Reading a nanobody interface one substitution at a time

The target is an MmcQ/YjbR family DNA-binding protein from Amycolatopsis suaedae, and the sequence shown may be only one domain of it.

Target: MPTIDDVRDLSLALPDTTEGTHFRMPSFEVGGKHFAVVQKGKNRVLLYLAESDGRSAIAKDPQAVSESIRRDKWEGVWVDLSSVKAPTLKKLVTLAHKTKSG

Starting binder, a nanobody, with each chain numbered sequentially from its first residue: QVQLVESGGGLVQPGGSLRLSCAASRSVSDFYYYGWYRQAPGKERESVASHNAYGDTFYADSVKGRFTISRDNAKNTVYLQMNSLKPEDTAVYYCTTALDAYSEESWGQGTQVTVSS

The two are predicted to dock like this:
């Protein structure tokens, strides 16, 4: 089972990534943009994927990956660390990083 | 932009309680983030309690177990319940909010809390 520490390690291994906080939640940023935000209390990570990529990820792993929509706008996907497989998590973190990279 | 007005401050003895209110100019259910900060004379402003749109609540270590943040959507109001007050809790308390993840925080003008014998 991947952990919050695994999200941190995967994120910081990617180019030009910095660790920060986003309204008191741990966050990982590239180019000043957060691509991953950790919700410790629910053991999940918000990954800022483009909608098409997010929908594809949900279809492939609906048990672990769900939509995040705030005020009727696509935000990204929640990845449940209790359910997701490590290779899937790595793929999605990498994709979120690419999405926010210039 | 959100207008915030704090109230409920005052003078209280050590061990006492106060409930701060923060009236908002728009629905508090829309807030991405809301919180309370405080500033004592000669000190930097510090975060006391906060709540985000994903359901996380945070407290400063110095107030854990004594203070509770909450909201009442029907009244468009955010609260800070302060119990077991200590002289070191003496400060001006400010309410703050952000409507969205990238919005600048809006701040109230503050309410004075004084804890003294």
């Amino acid at each position: 089972m991947p952990t919050i520490d695994d999200v941190r390690d995967l994120s910081l291994a990617l180019p030009d990534t910095t660790e920060g906080t986003h309204f008191r939640m741990p966050s990982f940023e590239v180019g000043g943009k957060h691509f991953a935000v950790v919700q410790k209390g629910k053991n999940r990570v918000l990954l800022y994927l483009a909608e098409s990529d997010g929908r594809s990820a949900i279809a492939k792993d609906p048990q672990a990956v769900s939509e995040s929509i705030r005020r009727d706008k696509w935000e990204g996907v929640w990845v449940d660390l209790s359910s997701v497989k490590a290779p899937t998590l790595k793929k999605l973190v990498t994709l979120a990083h690419k999405t926010k990279s210039g | 932009q959100v207008q915030l007005v704090e109230s409920g401050g005052g003078l209280v003895q050590p061990g006492g309680s106060l409930r701060l209110s923060c009236a908002a100019s728009r629905s508090v259910s829309d807030f991405y983030y809301y919180g309370w900060y405080r500033q004592a004379p000669g000190k930097e402003r510090e975060s006391v309690a906060s709540h985000n749109a994903y359901g996380d609540t945070f407290y400063a270590d110095s107030v854990k177990g004594r203070f509770t943040i909450s909201r009442d959507n029907a009244k468009n109001t955010v609260y800070l319940q302060m119990n077991s007050l200590k002289p070191e809790d003496t400060a001006v308390y400010y309410c703050t909010t952000a409507l969205d993840a990238y919005s600048e925080e809006s701040w109230g003008q503050g309410t004075q809390v004084t804890v003294s014998s």

Structures and binding effects alike were computed, by scoring the interfaces that a structure prediction model produced; none was measured.

Trial 1. The first substitution put phenylalanine in place of Tyr33, in the binder's first CDR loop. Tyr33 had packed against the target's Phe23, a loop residue. The complex formed by the target and the binder bearing this substitution was predicted to be about as tight as with the parent sequence, which therefore stayed as it was. Phe33 kept the same contact with Phe23. The two side chains differ only by a hydroxyl group, so that group probably contributed little here.

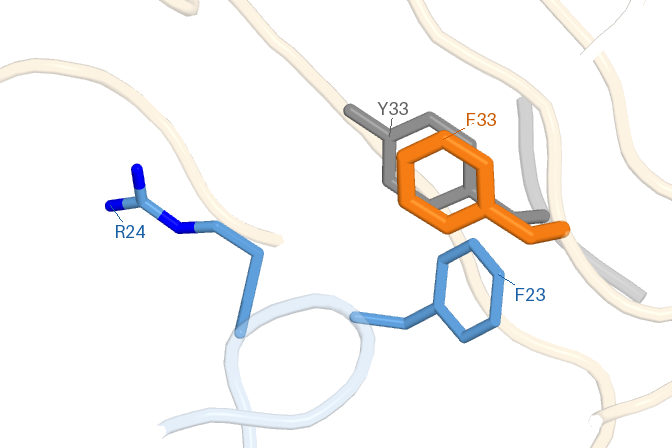
Phenylalanine (orange) in place of the binder's Tyr33 (gray), with the target's Phe23 and Arg24 in blue. Dashes in these pictures mark polar contacts in a single prediction; only those that persist from model to model count as bonds in the text.

Trial 2. Phenylalanine then replaced Tyr54, in the second CDR loop. Tyr54 was a busy residue: it packed on the target's Met25, Leu46, Glu75 and Trp78, hydrogen-bonded to Glu75, and made a backbone hydrogen bond to Gln39. Once the substitution was made, the interaction with the target was predicted to be undermined, and the parent sequence was kept. The model could not place the variant with confidence, so no new contacts can be read. Phenylalanine has no hydroxyl and could not have kept the side chain's hydrogen bond to Glu75, which may be part of the reason.

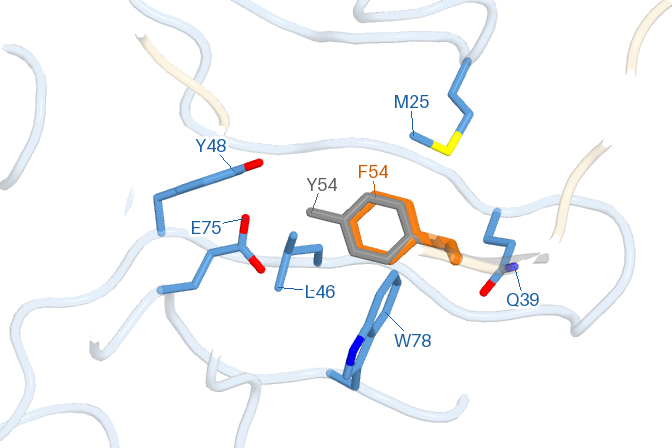
Phenylalanine in place of Tyr54, with the target's Met25, Gln39, Leu46, Tyr48, Glu75 and Trp78.

Trial 3. Next came glutamate in place of Asp100, in the third CDR loop, where the aspartate had formed a salt bridge with the target's Arg71. Set against the parent sequence, the glutamate variant was predicted to outperform it, and it became the new parent. Glu100 formed salt bridges with both Arg70 and Arg71. Glutamate carries the same charge on a longer side chain, which probably helped it engage both arginines.

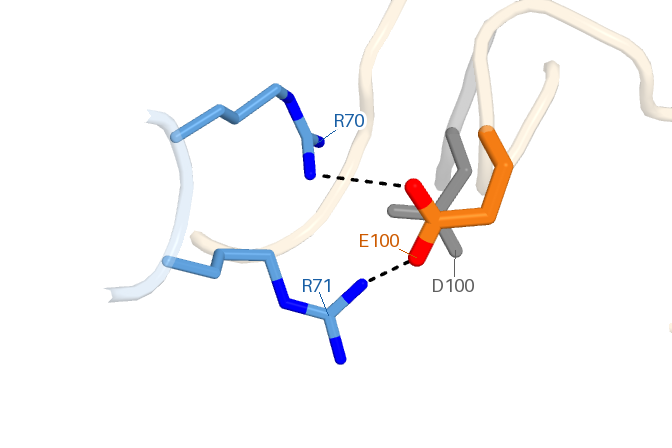
Glutamate in place of Asp100, with the target's Arg70 and Arg71.

Trial 4. Position 54 came up again, this time with tryptophan in place of Tyr54. The tyrosine's contacts were those described in the second trial, with Glu75 and Gln39 as its hydrogen-bonding partners. Binding of the binder after this substitution was predicted to be worse than that of the parent sequence, which was retained. Again the model gave no placement firm enough to show what the new side chain touched. Tryptophan is aromatic but bulkier than tyrosine and lacks its hydroxyl, so aromatic character alone was probably not enough at this position.

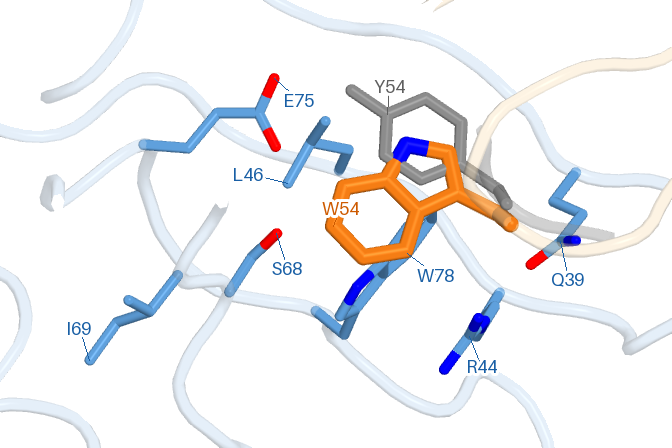
Tryptophan in place of Tyr54, with the target's Gln39, Arg44, Leu46, Ser68, Ile69, Glu75 and Trp78.

Trial 5. Two substitutions were made together: valine in place of Tyr33, which packed on the target's Phe23, and tryptophan in place of Tyr102, a third-loop residue that packed on His34. The double variant was a keeper, predicted to bind the target better, and it became the parent sequence. The binder settled differently on the target. Val33 still touched Phe23, while Trp102 packed along His34, Phe35, Ala36, Val37, Leu46, Leu47 and Tyr48, and its side chain hydrogen-bonded to the backbone of Glu75. Tyr32 moved from His22 and Phe23 to Met25, Tyr37 gained contact with Phe23, and Ser47 with Arg24. Tryptophan's large aromatic surface probably suited this mostly nonpolar stretch, but the trial cannot separate its effect from valine's.

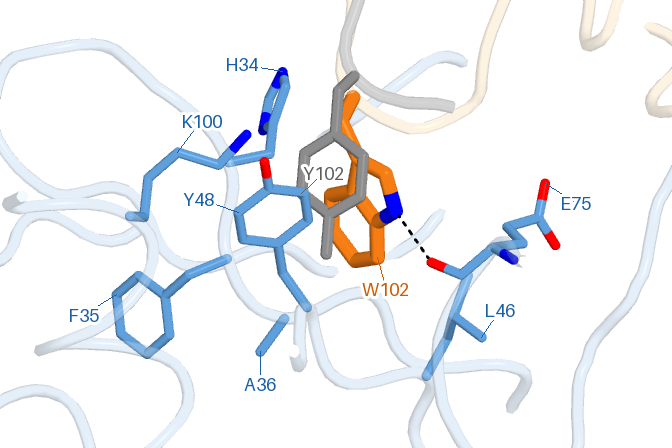
Tryptophan in place of Tyr102, the old binder laid onto the new pose, with the target's His34, Phe35, Ala36, Leu46, Tyr48, Glu75 and Lys100.

Trial 6. Threonine replaced Tyr32, a first-loop residue that now packed on the target's Met25 and Arg70. The complex formed by the target and the binder bearing this substitution was predicted to be far looser than with the parent sequence, which stayed in place. Thr32 hydrogen-bonded to Arg70, and Tyr54 picked up contacts with Met25 and Gln39. Against that, the salt bridges from Asp30 to Arg71 and from Glu100 to Arg70 disappeared, as did the packing of Tyr37 on Phe23. Threonine is much smaller and has no aromatic ring, so it probably could not replace the tyrosine's packing.

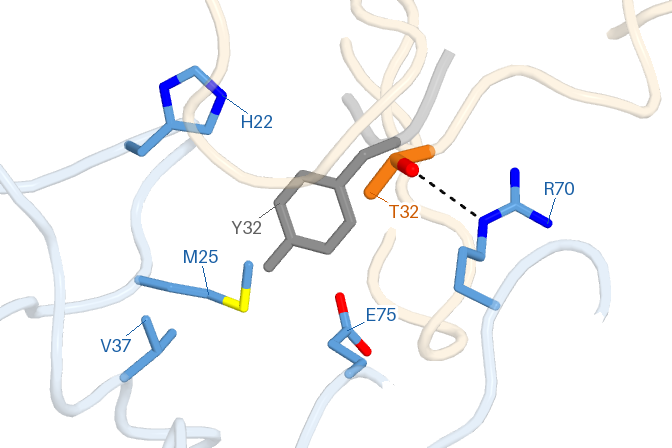
Threonine in place of Tyr32, with the target's His22, Met25, Val37, Arg70 and Glu75.

Trial 7. Glutamate took the place of Asp30, also in the first loop. The aspartate packed on the target's Arg71 and formed a salt bridge with it, while its backbone hydrogen-bonded to Arg70. Once the substitution was made, the interaction with the target was predicted to be preserved much as in the parent sequence, which was left unchanged. Glu30 made all the same contacts, and Tyr54 added packing on Gln39. Both residues are acidic, so either could probably serve opposite Arg71.

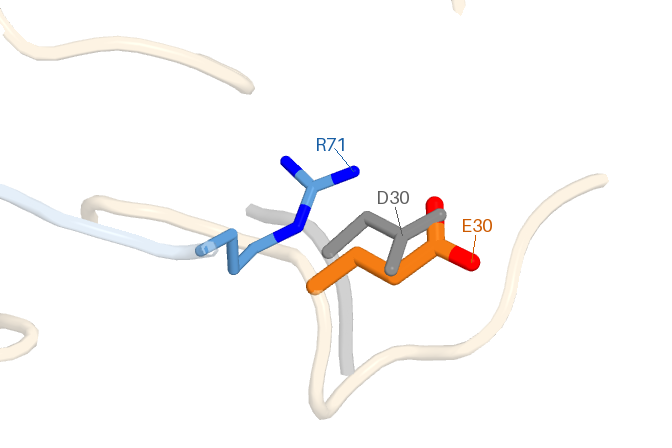
Glutamate in place of Asp30, with the target's Arg71.

Trial 8. Glutamine replaced Glu105, near the end of the third loop, where the glutamate packed on the target's Phe23. Set against the parent sequence, the glutamine variant was predicted to match it roughly, so the parent did not change. Gln105 still packed on Phe23, although a backbone hydrogen bond from the binder's Ala101 to His22 was lost. The two side chains are similar in size, and the negative charge at 105 was probably not essential.

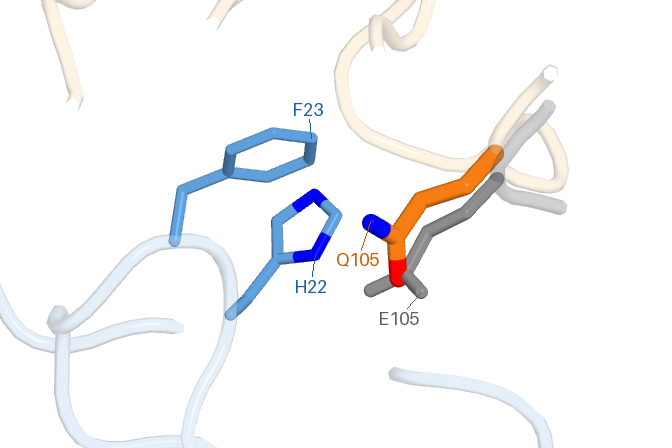
Glutamine in place of Glu105, with the target's His22 and Phe23.

Trial 9. Aspartate was placed at position 58 instead of Phe58, in the second loop. The phenylalanine had packed on the target's Arg24 and Met25. Binding of the binder after this substitution was predicted to be better than that of the parent sequence, and the variant was carried forward. Asp58 packed on Arg24 and formed a salt bridge with it. Ser50 and the backbone of Tyr59 also gained contacts with Arg24, while the bond from Ala101 to His22 was lost. An acidic side chain facing a basic one is the likely source of the gain.

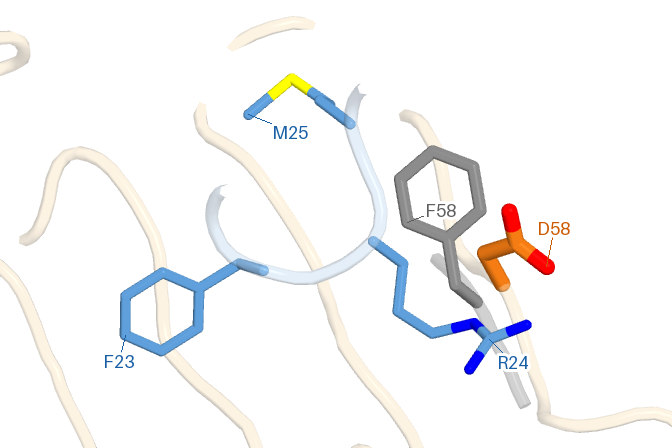
Aspartate in place of Phe58, with the target's Phe23, Arg24 and Met25.

Trial 10. Leucine replaced Phe31, a first-loop residue that made only marginal contact with the target's Arg70. The leucine variant brought no gain and no loss in predicted binding, so the parent sequence stood. Leu31 made the same marginal contact. A residue this loosely engaged probably has little influence on the interface.

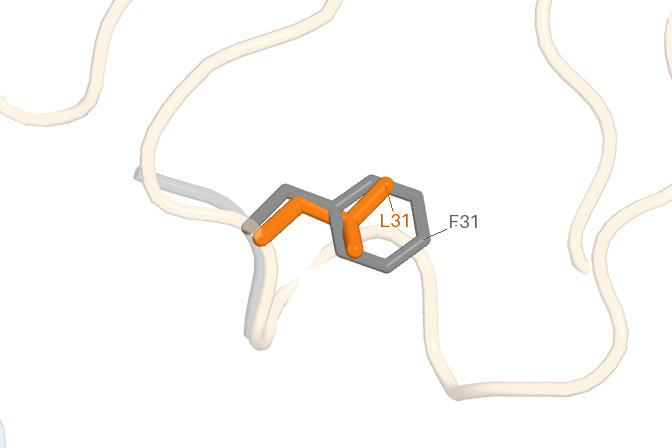
Leucine in place of Phe31, with no target residue close enough to be drawn.

Trial 11. Threonine in place of Tyr32 was tried again, now in a parent sequence carrying Asp58. Tyr32 still packed on the target's Met25 and Arg70. The complex formed by the target and the binder bearing this substitution was predicted to be far looser than with the parent sequence, which was kept. This time the model offered no reliable placement, so the new contacts are unknown. The loss of a large aromatic side chain remains the likeliest explanation.

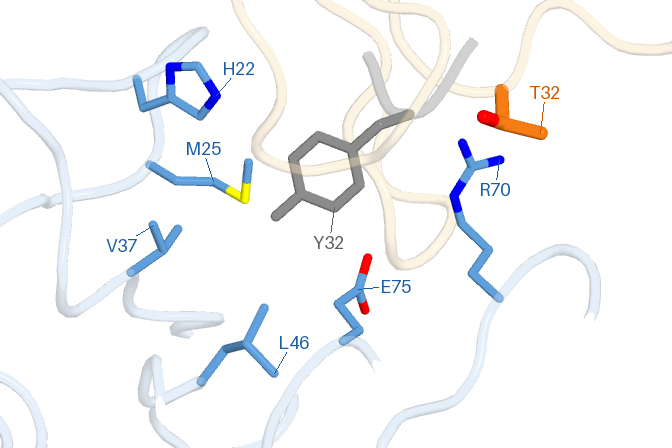
Threonine in place of Tyr32, the variant laid onto the earlier design's pose, with the target's His22, Met25, Val37, Leu46, Arg70 and Glu75.

Trial 12. Glutamate replaced Ala101, a small third-loop residue that packed on the target's Glu75. Once the substitution was made, the interaction with the target was predicted to be severely undermined, and the parent sequence was retained. No trustworthy arrangement of the variant emerged. Bringing a second negative charge up to Glu75 probably caused repulsion, though the missing contacts leave this unconfirmed.

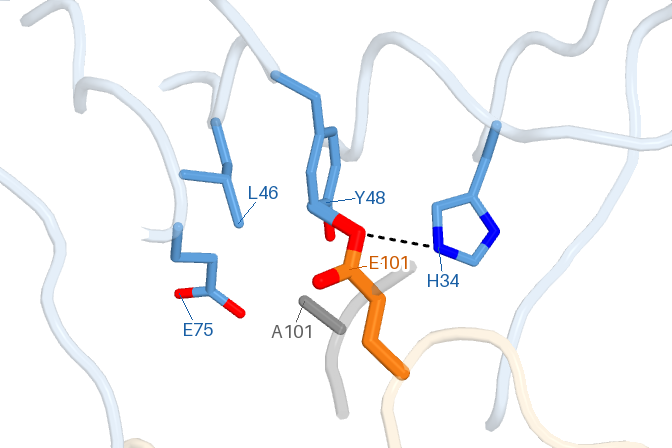
Glutamate in place of Ala101, with the target's His34, Leu46, Tyr48 and Glu75.

Trial 13. Histidine replaced Val33, which packed on the target's Phe23. Set against the parent sequence, the histidine variant was predicted to underperform it by a wide margin, and the parent stayed. His33 still touched Phe23, but the binder shifted on the target. Tyr32 turned from Met25 back to His22 and Phe23, Tyr37 lost Phe23, and Asp30 lost its salt bridge with Arg71. That lost charge pairing may account for some of the drop, but the contacts do not show why histidine brought the shift about.

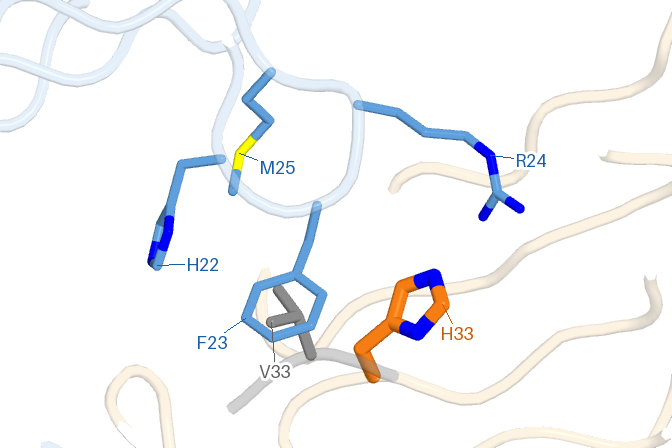
Histidine in place of Val33, with the target's His22, Phe23, Arg24 and Met25.

Trial 14. Two aspartates went in together, in place of Arg26 and Tyr54. Arg26 sat near the target's Arg71, a like charge. Tyr54 now packed on Gln39 and Trp78 and hydrogen-bonded to Glu75. Binding of the binder after the double substitution was predicted to be far worse than that of the parent sequence, which was kept. Asp26 made no lasting contact. Asp54 engaged Gln39 and Lys42 and formed a salt bridge with Arg44, but the contacts with Trp78 and Glu75 were gone. Elsewhere, Asp30 lost its salt bridge with Arg71 and Asn52 its packing on Met25. Aspartate is small and not aromatic, so it was probably a poor stand-in for Tyr54, though the two changes were never tested apart.

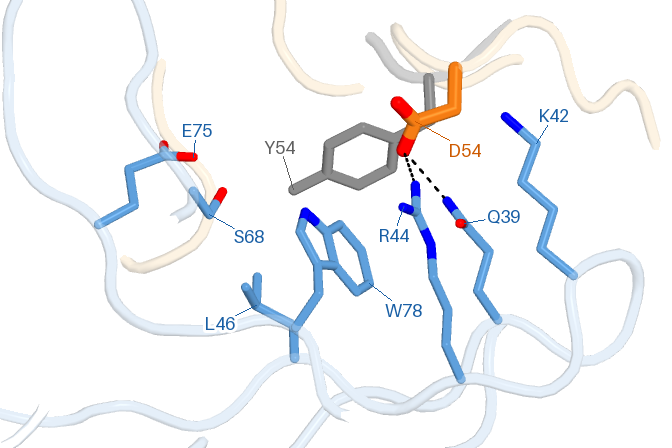
Aspartate in place of Tyr54, with the target's Gln39, Lys42, Arg44, Leu46, Ser68, Glu75 and Trp78.

Trial 15. Glutamine replaced Asp56, a second-loop residue that packed on the target's Gln39 and hydrogen-bonded to it. The glutamine variant was a drop, predicted to bind the target worse, and the parent sequence remained. Gln56 packed on Gln39 and hydrogen-bonded to it just as the aspartate had. The listed contacts therefore do not explain the result.

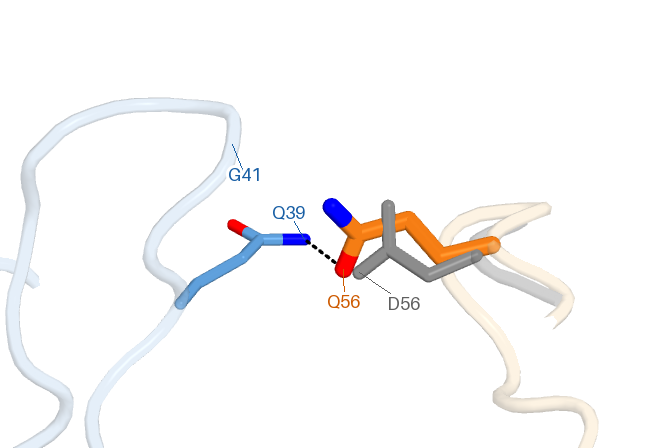
Glutamine in place of Asp56, with the target's Gln39 and Gly41.

Trial 16. Glutamine replaced Asp58, which held its salt bridge with the target's Arg24, and glycine replaced Glu105, which packed on Phe23. The complex formed by the target and the binder bearing both substitutions was predicted to be looser than with the parent sequence, which again stood. Gln58 still packed on Arg24 but had no charge to pair with it, and Gly105 made no lasting contact. Ala101 regained its backbone hydrogen bond to His22. The lost salt bridge is a plausible cause, but the share owed to glycine is unknown.

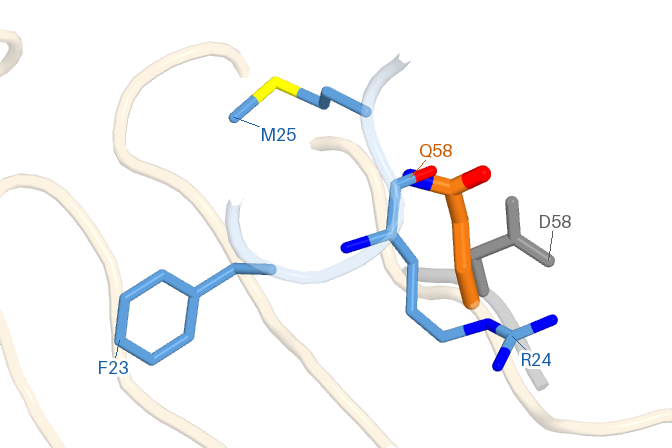
Glutamine in place of Asp58, with the target's Phe23, Arg24 and Met25.

The best design overall was the parent sequence set in the ninth trial. It carries Val33, Asp58, Glu100 and Trp102, and was predicted to bind far better than the starting nanobody, with moderate confidence in the modelled interface.

Final binder: QVQLVESGGGLVQPGGSLRLSCAASRSVSDFYVYGWYRQAPGKERESVASHNAYGDTDYADSVKGRFTISRDNAKNTVYLQMNSLKPEDTAVYYCTTALEAWSEESWGQGTQVTVSS

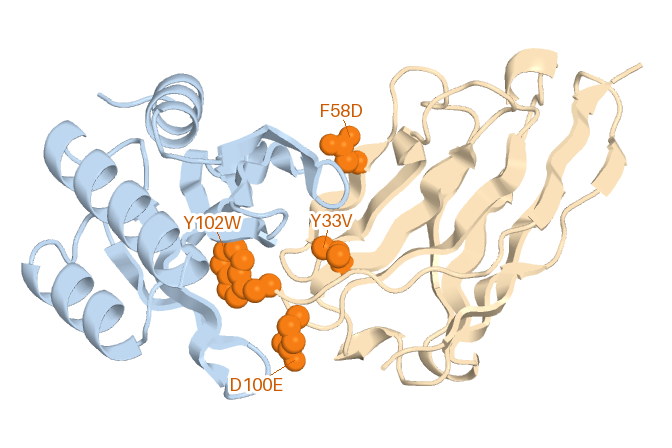
The whole final complex, with the target in pale blue, the binder in pale orange, and the side chains that differ from the start as orange spheres.

What this target wants from a binder

The predictions favor acidic side chains opposite the target's arginines. Glutamate at 100 was preferred to aspartate near Arg70 and Arg71, either acid served at 30 beside Arg71, and aspartate at 58 suited Arg24 better than phenylalanine did. Glutamine at 58 fared worse, though glycine at 105 came with it.

They also favor aromatic side chains at three positions. Tyr32 should stay, since threonine was heavily penalized twice. Tyr54 should stay too: phenylalanine and tryptophan both fared worse, as did aspartate alongside a change at 26. Tryptophan at 102 covers the strand residues from His34 to Leu47 and reaches Tyr48, but its gain arrived together with valine at 33.

Position 33 is best kept nonpolar in the final design, where histidine did badly. Position 101 should not carry an acid, because it faces Glu75. Aspartate is the better choice at 56, for reasons the contacts do not reveal. Positions 31 and 105 look more forgiving, at least toward leucine and glutamine respectively.